Target, a YlbF family regulator (possibly a single domain of it): MDAIQAVRELGKAIQEDERYIEYAKAKKANDEDTELQNLIGEFNLIRQNAAMEYNKPEEEQDKEKLQKLNADMQEAYEKVMTNENMALFTVTKQGMDDLMNQVNTVLTLTLQGADPMTCPTTQSSGCTGSCATCGGCG

Starting design, a 67-residue minibinder: SREEAARVARQLEMLLGYHEFYGYDAADLRPIWRFQRDRAREIGDPELIRLAEEVGREIERIARAAQ

The predicted pose of the binder on its target:
């Protein structure tokens, strides 16, 4: 089995994983929730209004207006994130991200010369964005 | 005031969610973060200032990861 054929088999295994299945269900429910999509739209409008004020020279910015716009943006964000379908999507997205991180860890370590059959699937480096400072970047 | 500090803290904590769920990059986050950092310094709450600095470091980590 060459490398590309193996990747196709990995793709099948990913689609059979419960983390992918639950993520796909949650994404579909999220996309079909029109009230949620409307709330996301409201958040984006507030984002645009805030950006207009932030683009002004700092001495011309109205700090009280910005505080209100930031508060409105946070309120809209919280309405989105407390939606039942969004909450499920958020949880299942973490599971899907964890799966992909495990796959990417094995591939990364393989390119570094590790044995892919025995190398770890997770690395707890406490990522600071620099491998030179941790002495044992994984 | 304590209410004001709590509002600033929640707003700082939400910035990383803006990145994760709405795709804000570091350029989107910095103006908002700077405004809240300045509010934290004006209030003078040491824990709030520490939170602002921590969030700022996370924003710069986002910038490095995006290149």
């Amino acid at each position: 089995m060459d490398a590309i054929q193996a990747v196709r088999e990995l793709g099948k295994a990913i689609q059979e994983d419960e983390r992918y299945i639950e993520y796909a269900k949650a994404k579909k429910a999220n996309d079909e929730d029109t009230e949620l999509q409307n709330l996301i739209g409201e958040f984006n409008l507030i984002r645009q209004n805030a950006a207009m004020e932030y683009n002004k020279p700092e001495e011309e910015q109205d700090k009280e207006k910005l505080q209100k716009l930031n508060a409105d943006m946070q309120e809209a964000y919280e309405k989105v994130m407390t939606n039942e379908n969004m909450a499920l999507f958020t949880v299942t997205k973490q599971g899907m991200d964890d799966l992909m991180n495990q796959v990417n860890t094995v591939l990364t370590l393989t390119l570094q010369g590790a044995d892919p059959m025995t190398c770890p699937t997770t690395q707890s480096s406490g990522c600071t964005g620099s491998c030179a400072t941790c002495g044992g970047c994984g | 005031s304590r209410e004001e500090a709590a509002r600033v803290a929640r707003q700082l904590e939400m910035l990383l969610g803006y990145h994760e769920f709405y795709g804000y990059d570091a350029a989107d986050l910095r103006p908002i973060w700077r405004f809240q950092r300045d509010r934290a310094r004006e209030i003078g709450d040491p824990e709030l200032i520490r939170l602002a600095e921590e969030v700022g470091r996370e924003i710069e980590r986002i910038a490095r990861a995006a290149q």

The site is a helical surface of the target that mixes nonpolar and aromatic residues (I40, F43, Y54, M73, Y77, M81) with polar and charged ones (R47, N70, Q74, D97). The binder meets it with its first two helices and the loop between them. All structures and binding effects described here are computed, not measured, and may be mistaken. Every substitution is in the binder, and each variant is made from and compared with the incumbent, the best design up to that point.

## Variant 1: positions 11 and 24

Q to N at position 11 accompanies Y to D at position 24. The glutamine, in helix 1, lies against target N70 and Q74, and the loop tyrosine against target F43 and R47. Against the incumbent, predicted binding is roughly a tie, and neither substitution is kept. Binder N11 only grazes target Q74, and D24 finds no lasting partner. The binder repositions, bringing its M14 and I32 onto target M73, which may offset the losses.

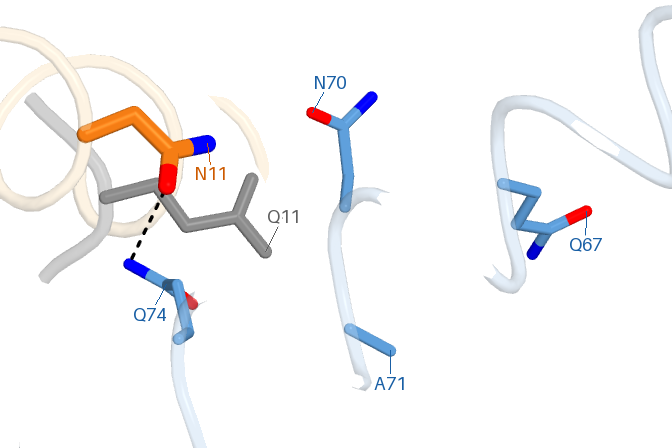
Q to N at position 11, with the old side chain gray, the new one orange, and target Q67, N70, A71 and Q74 blue. Here and below, any dashes link polar atoms that lie close in one sampled model; the text follows the consensus of the predictions, so the two can differ.

## Variant 2: position 35

F to Q at position 35 replaces a helix 2 ring seated among target Y54, K63, L66 and Q67. In this variant, modelled recognition of the target is poorer, so phenylalanine stays. No reliable bound arrangement emerges, but a smaller, polar amide probably covers this patch less well.

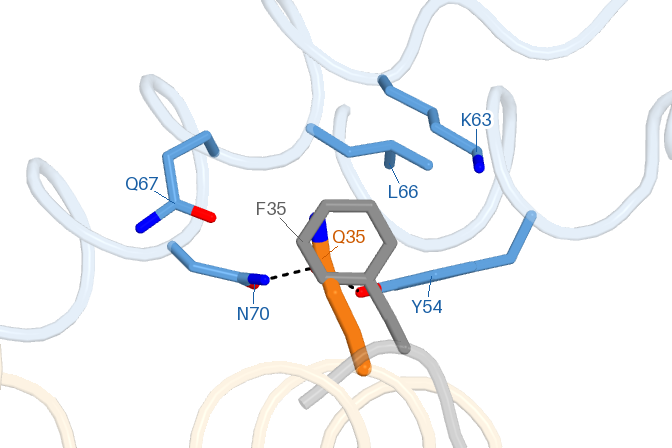
F to Q at position 35, with target Y54, K63, L66, Q67 and N70.

## Variant 3: position 24

Y to E at position 24 removes the ring from target F43 and R47. The predicted binding outlook is about neutral, and the incumbent stands. The glutamate makes no persistent contact, but the binder settles differently and its Y18 reaches target R47, perhaps compensating.

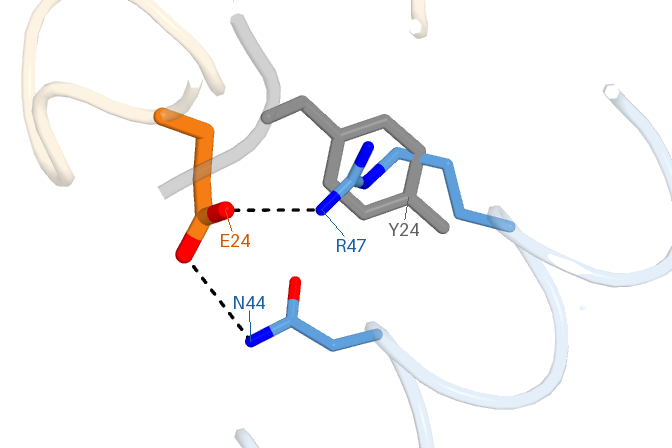
Y to E at position 24, with the old binder overlaid on the new pose, near target N44 and R47.

## Variant 4: position 28

D to E at position 28 lengthens a helix 2 side chain that forms a salt bridge with target R47. Relative to the incumbent, computed binding improves greatly, and the substitution is carried forward. Glutamate bridges to the same arginine, so the contacts alone do not explain the gain. Its extra methylene may let the charges meet with less strain.

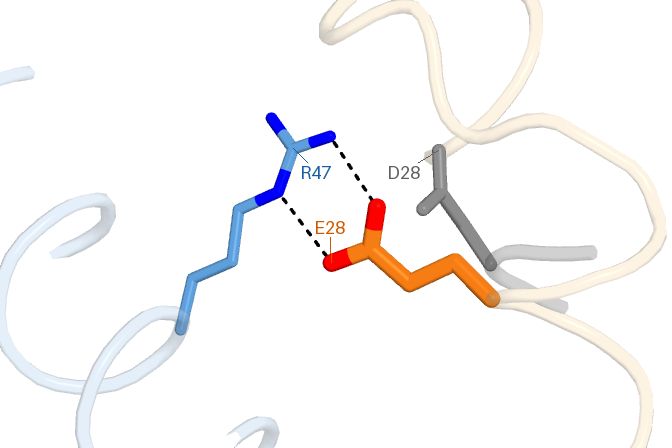
D to E at position 28, with target R47.

## Variant 5: position 7

R to E at position 7 reverses the charge of a helix 1 residue that only brushes target Q74. By prediction, the substitution likely has little effect on binding, and it is not retained. The glutamate has no consistent partner, suggesting that this position is peripheral.

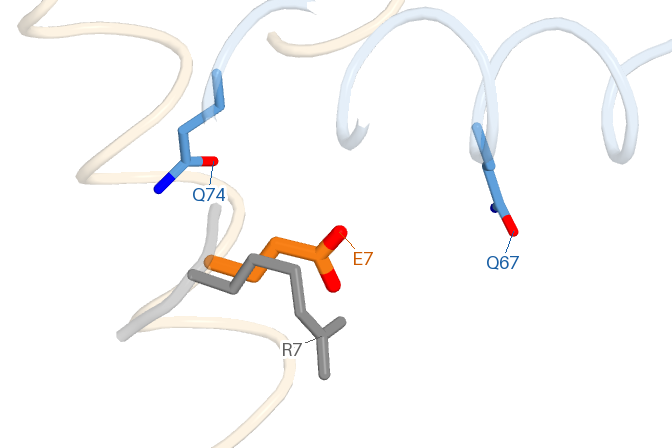
R to E at position 7, with target Q67 and Q74.

## Variant 6: position 18

Y to M at position 18 replaces a helix 1 ring that, in the incumbent, rests against target F43 and Y77. For binding to the target, the computed result is near parity, and the incumbent is unchanged. Methionine touches target F43, R47 and M73, while binder Y22 trades its contacts with target F43, R47 and Y77 for I40. These gains and losses plausibly cancel.

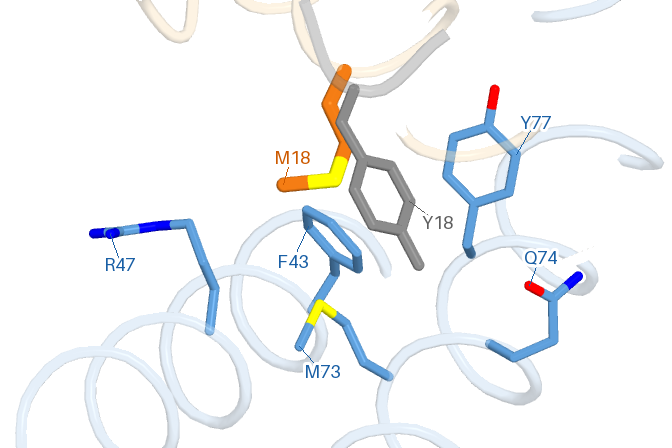
Y to M at position 18, with target F43, R47, M73, Q74 and Y77.

## Variant 7: position 18

Y to F at position 18 removes only the hydroxyl from the ring beside target F43 and Y77. Variant and incumbent are about level in predicted binding, and the substitution is set aside. Phenylalanine keeps those partners and adds target M73, so the hydroxyl appears dispensable.

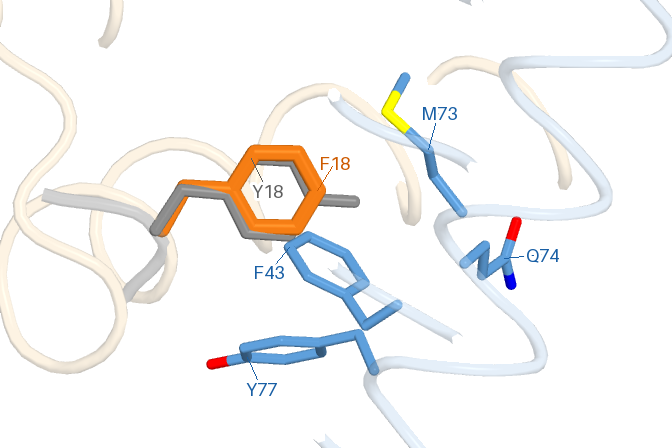
Y to F at position 18, with target F43, M73, Q74 and Y77.

## Variant 8: positions 18 and 24

Y to A at position 18 is paired with Y to M at position 24. Both rings touch target F43, the first also meeting target Y77 and the second R47. Predicted recognition of the target is better, and this variant becomes the incumbent.

Alanine only skims target F43 and Y77, while methionine lies along target R47. Binder M14, Y22 and E28 gain packing against target M73, I40 and R47, respectively. Removing bulky rings may let their neighbours seat more closely, but neither substitution can be credited separately.

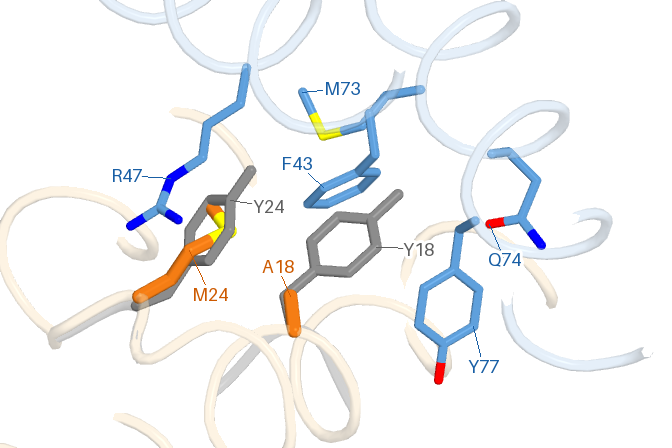
Y to A at position 18 and Y to M at position 24, with target F43, R47, M73, Q74 and Y77.

## Variant 9: position 28

E to Y at position 28 replaces the glutamate that lies against target R47 and pairs with its charge. The computed binding outlook is strongly negative, and glutamate stays. The binder cannot be placed with confidence, probably because a bulky, neutral ring cannot supply the salt bridge.

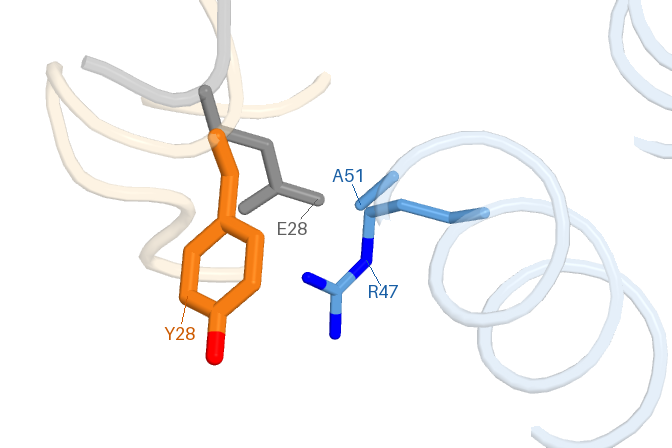
E to Y at position 28, with target R47 and A51.

## Variant 10: position 24

M to W at position 24 enlarges the loop residue lying along target R47. Relative to the incumbent, predicted binding deteriorates, and methionine is retained. Tryptophan reaches target F43 and M73 as well as R47, but binder E28 loses its packing against that arginine. The rigid indole may disturb this neighbouring interaction enough to outweigh its added contacts.

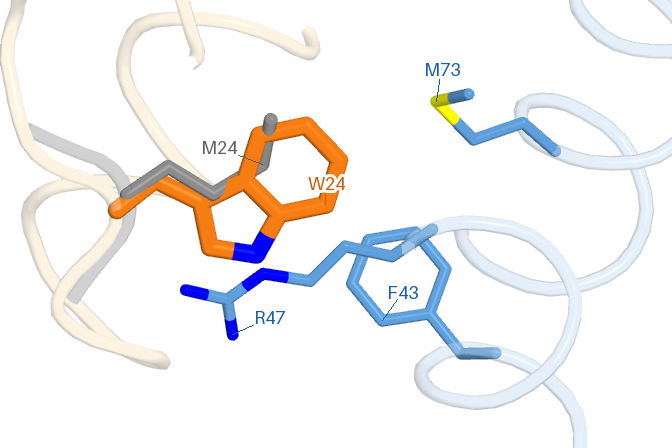
M to W at position 24, with target F43, R47 and M73.

## Variant 11: positions 20 and 24

E to Q at position 20 comes with M to E at position 24. Binder E20, in helix 1, forms a salt bridge with target K93 close to the like-charged D97, and the methionine touches target R47. According to the model, the pair likely diminishes binding sharply, and both are dropped. Neither new side chain holds a contact, the binder moves, and its F21 leaves target M81. Loss of the ion pair, of the loop's nonpolar packing, or of both could be responsible.

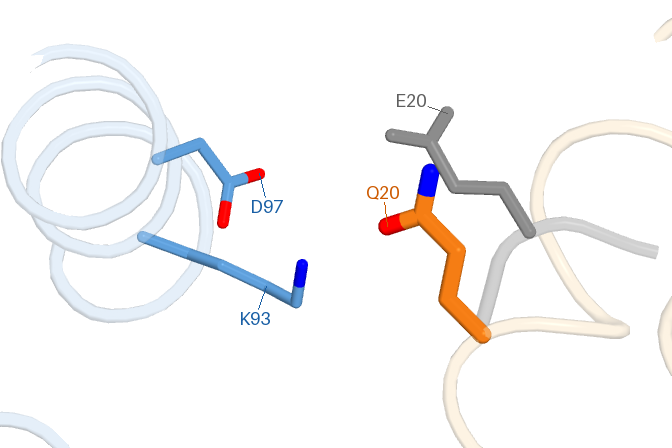
E to Q at position 20, with target K93 and D97.

## Variant 12: positions 22 and 28

Y to R at position 22 is combined with E to R at position 28. The tyrosine, at the end of helix 1, contacts target I40, F43 and Y77, and its backbone hydrogen-bonds to target R47, the glutamate's salt-bridge partner. The predicted result for binding is a large loss, and the incumbent stands. No dependable complex is obtained. Positive charges near target R47 would plausibly be repelled, although the share of each substitution is unknown.

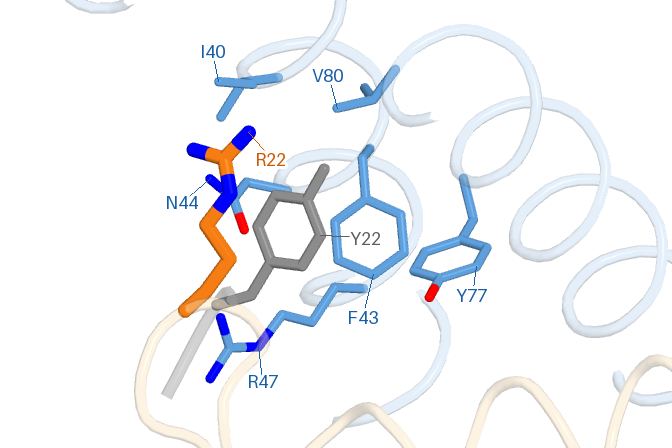
Y to R at position 22, with the variant overlaid on the earlier design's pose, near target I40, F43, R47 and Y77.

## Variant 13: position 22

Y to E at position 22 puts an acid in place of the ring against target I40, F43 and Y77. The modelled binding comparison is close to a tie, and the substitution is not adopted. Glutamate still touches target F43 and hydrogen-bonds to target N44. Binder F21 takes up the tyrosine's former packing partners, which may explain the tolerance.

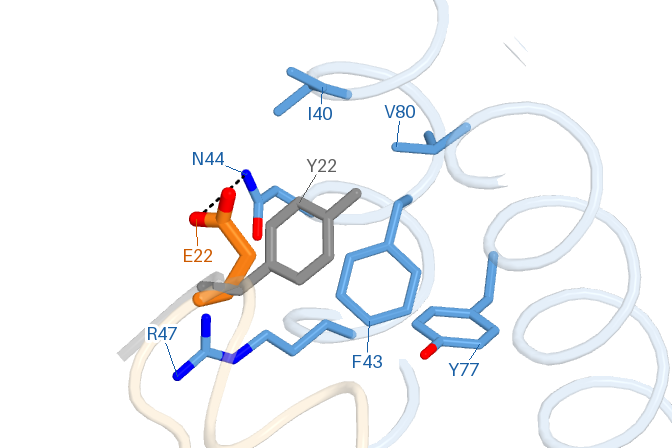
Y to E at position 22, with target I40, F43, N44, R47 and Y77.

## Variant 14: position 22

Y to L at position 22 exchanges the same ring, beside target I40, F43 and Y77, for a branched aliphatic group. Computed recognition of the target is better, making this variant the incumbent.

Leucine preserves those contacts and the backbone hydrogen bond to target R47. The backbone of binder G23 now also bonds to that arginine, and binder M24 extends to target F43 and M73. A compact side chain may let the loop fit more closely, outweighing the lost salt bridge from binder R10 to target E78 and the lost packing of binder E28 against target R47.

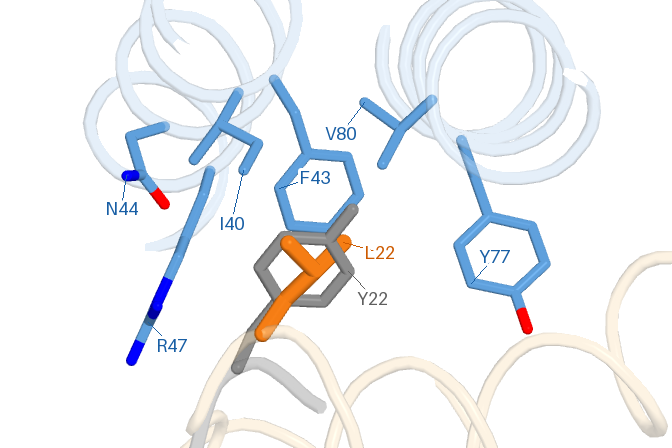
Y to L at position 22, with target I40, F43, N44, R47 and Y77.

## Variant 15: position 24

M to R at position 24 introduces a positive charge where methionine nestles among target F43, R47 and M73. The predicted binding outlook is strongly negative, so methionine stays. Arginine finds no stable partner, and the binder is displaced. Lost nonpolar packing and repulsion from target R47 are likely causes. Since acids here are tolerated in the starting design, the cost of a charge may depend on its sign and surroundings.

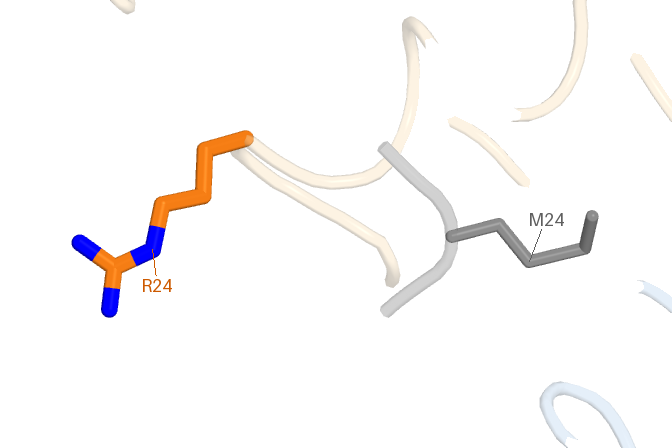
M to R at position 24, with the old binder overlaid on the new pose and no target residue near enough to draw.

## Variant 16: position 11

Q to M at position 11 replaces the amide beside target N70 and Q74 with a thioether. Relative to the incumbent, modelled binding persists almost unchanged, and glutamine is kept. Methionine touches the same residues, suggesting that this contact does not need an amide.

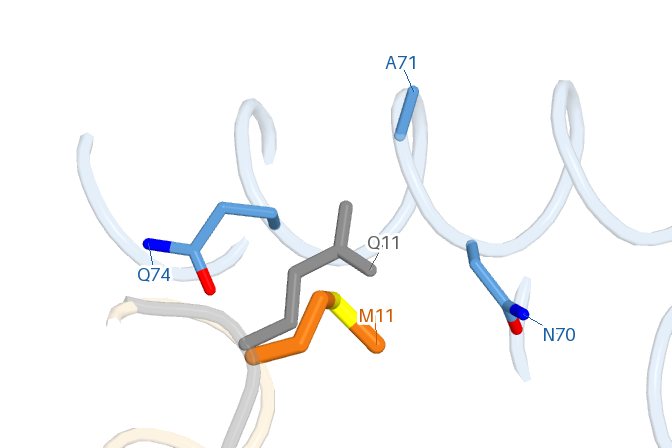
Q to M at position 11, with target N70, A71 and Q74.

## Variant 17: positions 11 and 32

Q to E at position 11 accompanies I to V at position 32. The glutamine touches target N70 and Q74, and the helix 2 isoleucine spans target Y54 and M73. The prediction is that the pair likely has little effect on binding, and neither is carried forward. Glutamate keeps the glutamine's partners and valine keeps target Y54. Binder positions 24 and 32 both lose target M73, so those contacts appear nonessential here.

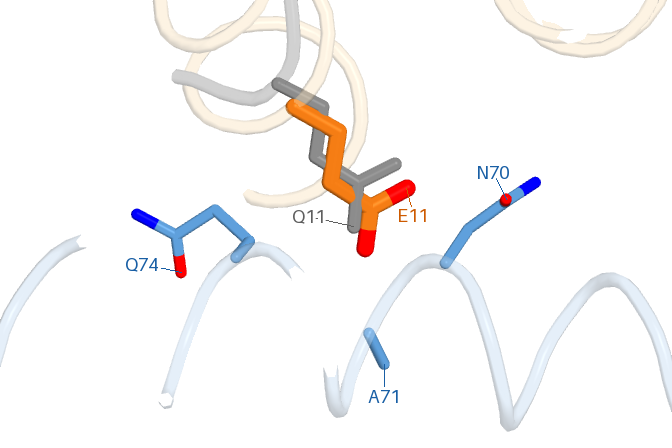
Q to E at position 11, with target N70, A71 and Q74.

## Variant 18: positions 22 and 31

L to Y at position 22 is paired with P to L at position 31. The leucine contacts target I40, F43 and Y77, and the helix 2 proline rests against target Y54. For binding, the computed result is a large loss relative to the incumbent, and both are discarded.

Both new residues keep those partners, and tyrosine adds target V80. However, binder G23 loses its hydrogen bond to target R47, and binder M24 withdraws from target F43 and M73. Undoing variant 14 probably accounts for part of the loss. Replacing proline may add to it by altering the local shape of helix 2, but that substitution is not examined alone.

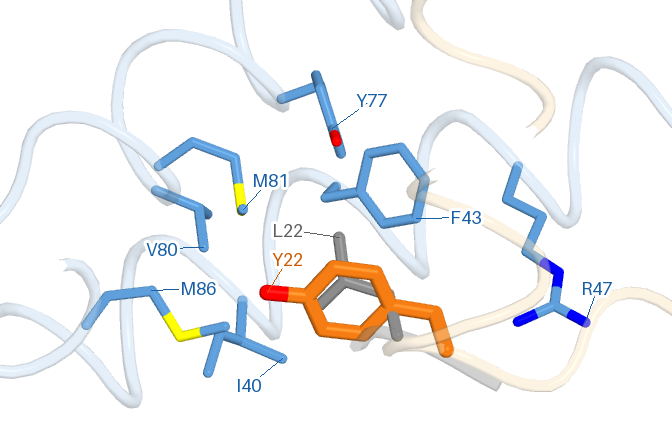
L to Y at position 22, with target I40, F43, R47, Y77 and V80.

## Variant 19: position 21

F to Y at position 21 adds a hydroxyl to the helix 1 ring set among target M81, M86, F89, T90 and K93. In predicted binding, neither variant nor incumbent has a clear advantage, and phenylalanine remains. Tyrosine contacts the same residues, suggesting that the hydroxyl is accommodated but contributes little.

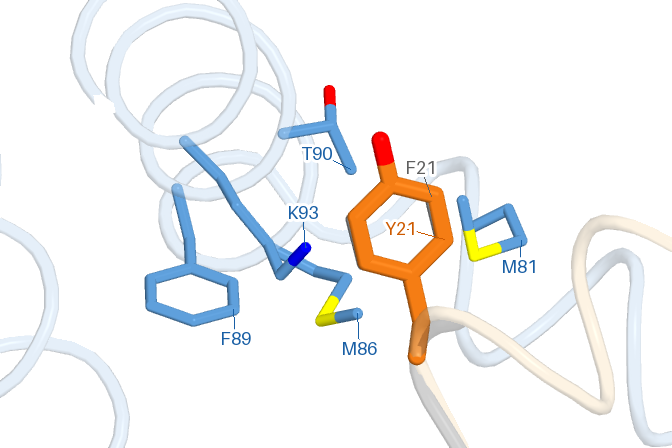
F to Y at position 21, with target M81, M86, F89, T90 and K93.

## Final design

The best design overall is variant 14: SREEAARVARQLEMLLGAHEFLGMDAAELRPIWRFQRDRAREIGDPELIRLAEEVGREIERIARAAQ

It carries Y to A at position 18, Y to L at position 22, Y to M at position 24 and D to E at position 28. Its predicted binding is far better than that of the starting design, and its interface is modelled with confidence.

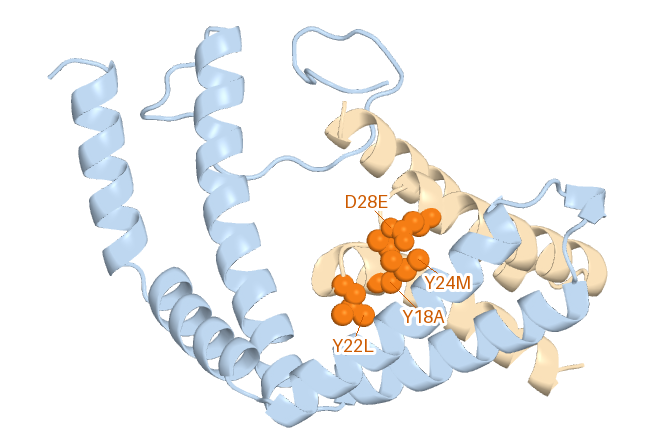
The whole final complex, with the target pale blue, the binder pale orange, and side chains that differ from the start as orange spheres.

## What the predictions favor

The predictions favor a binder organized around target R47 and the nonpolar surface beside it. Glutamate at binder position 28 supplies the salt bridge and is much preferred to aspartate or tyrosine, while the backbone at positions 22 and 23 hydrogen-bonds to the same arginine. Leucine at position 22 and flexible methionine at position 24 cover target I40, F43, M73 and Y77. Alongside that methionine, position 18 can be as small as alanine.

On the flanks, the favored design has an aromatic ring at position 21, facing target M81, M86 and F89, and phenylalanine at position 35, which joins binder P31 and I32 around target Y54. Binder M14 lies against target M73, Q74 and Y77 but is never varied. Positions 7 and 11 tolerate the substitutions tried.

The predictions argue against tryptophan or arginine at position 24, loss of the acid at position 28, and glutamine at position 35. Binder E20 and P31 are prudent to keep, and arginine at position 22 is prudent to avoid, although that evidence comes only from paired substitutions. Around the loop, a side chain that leaves its neighbours well seated appears to serve better than a larger one that touches more of the target.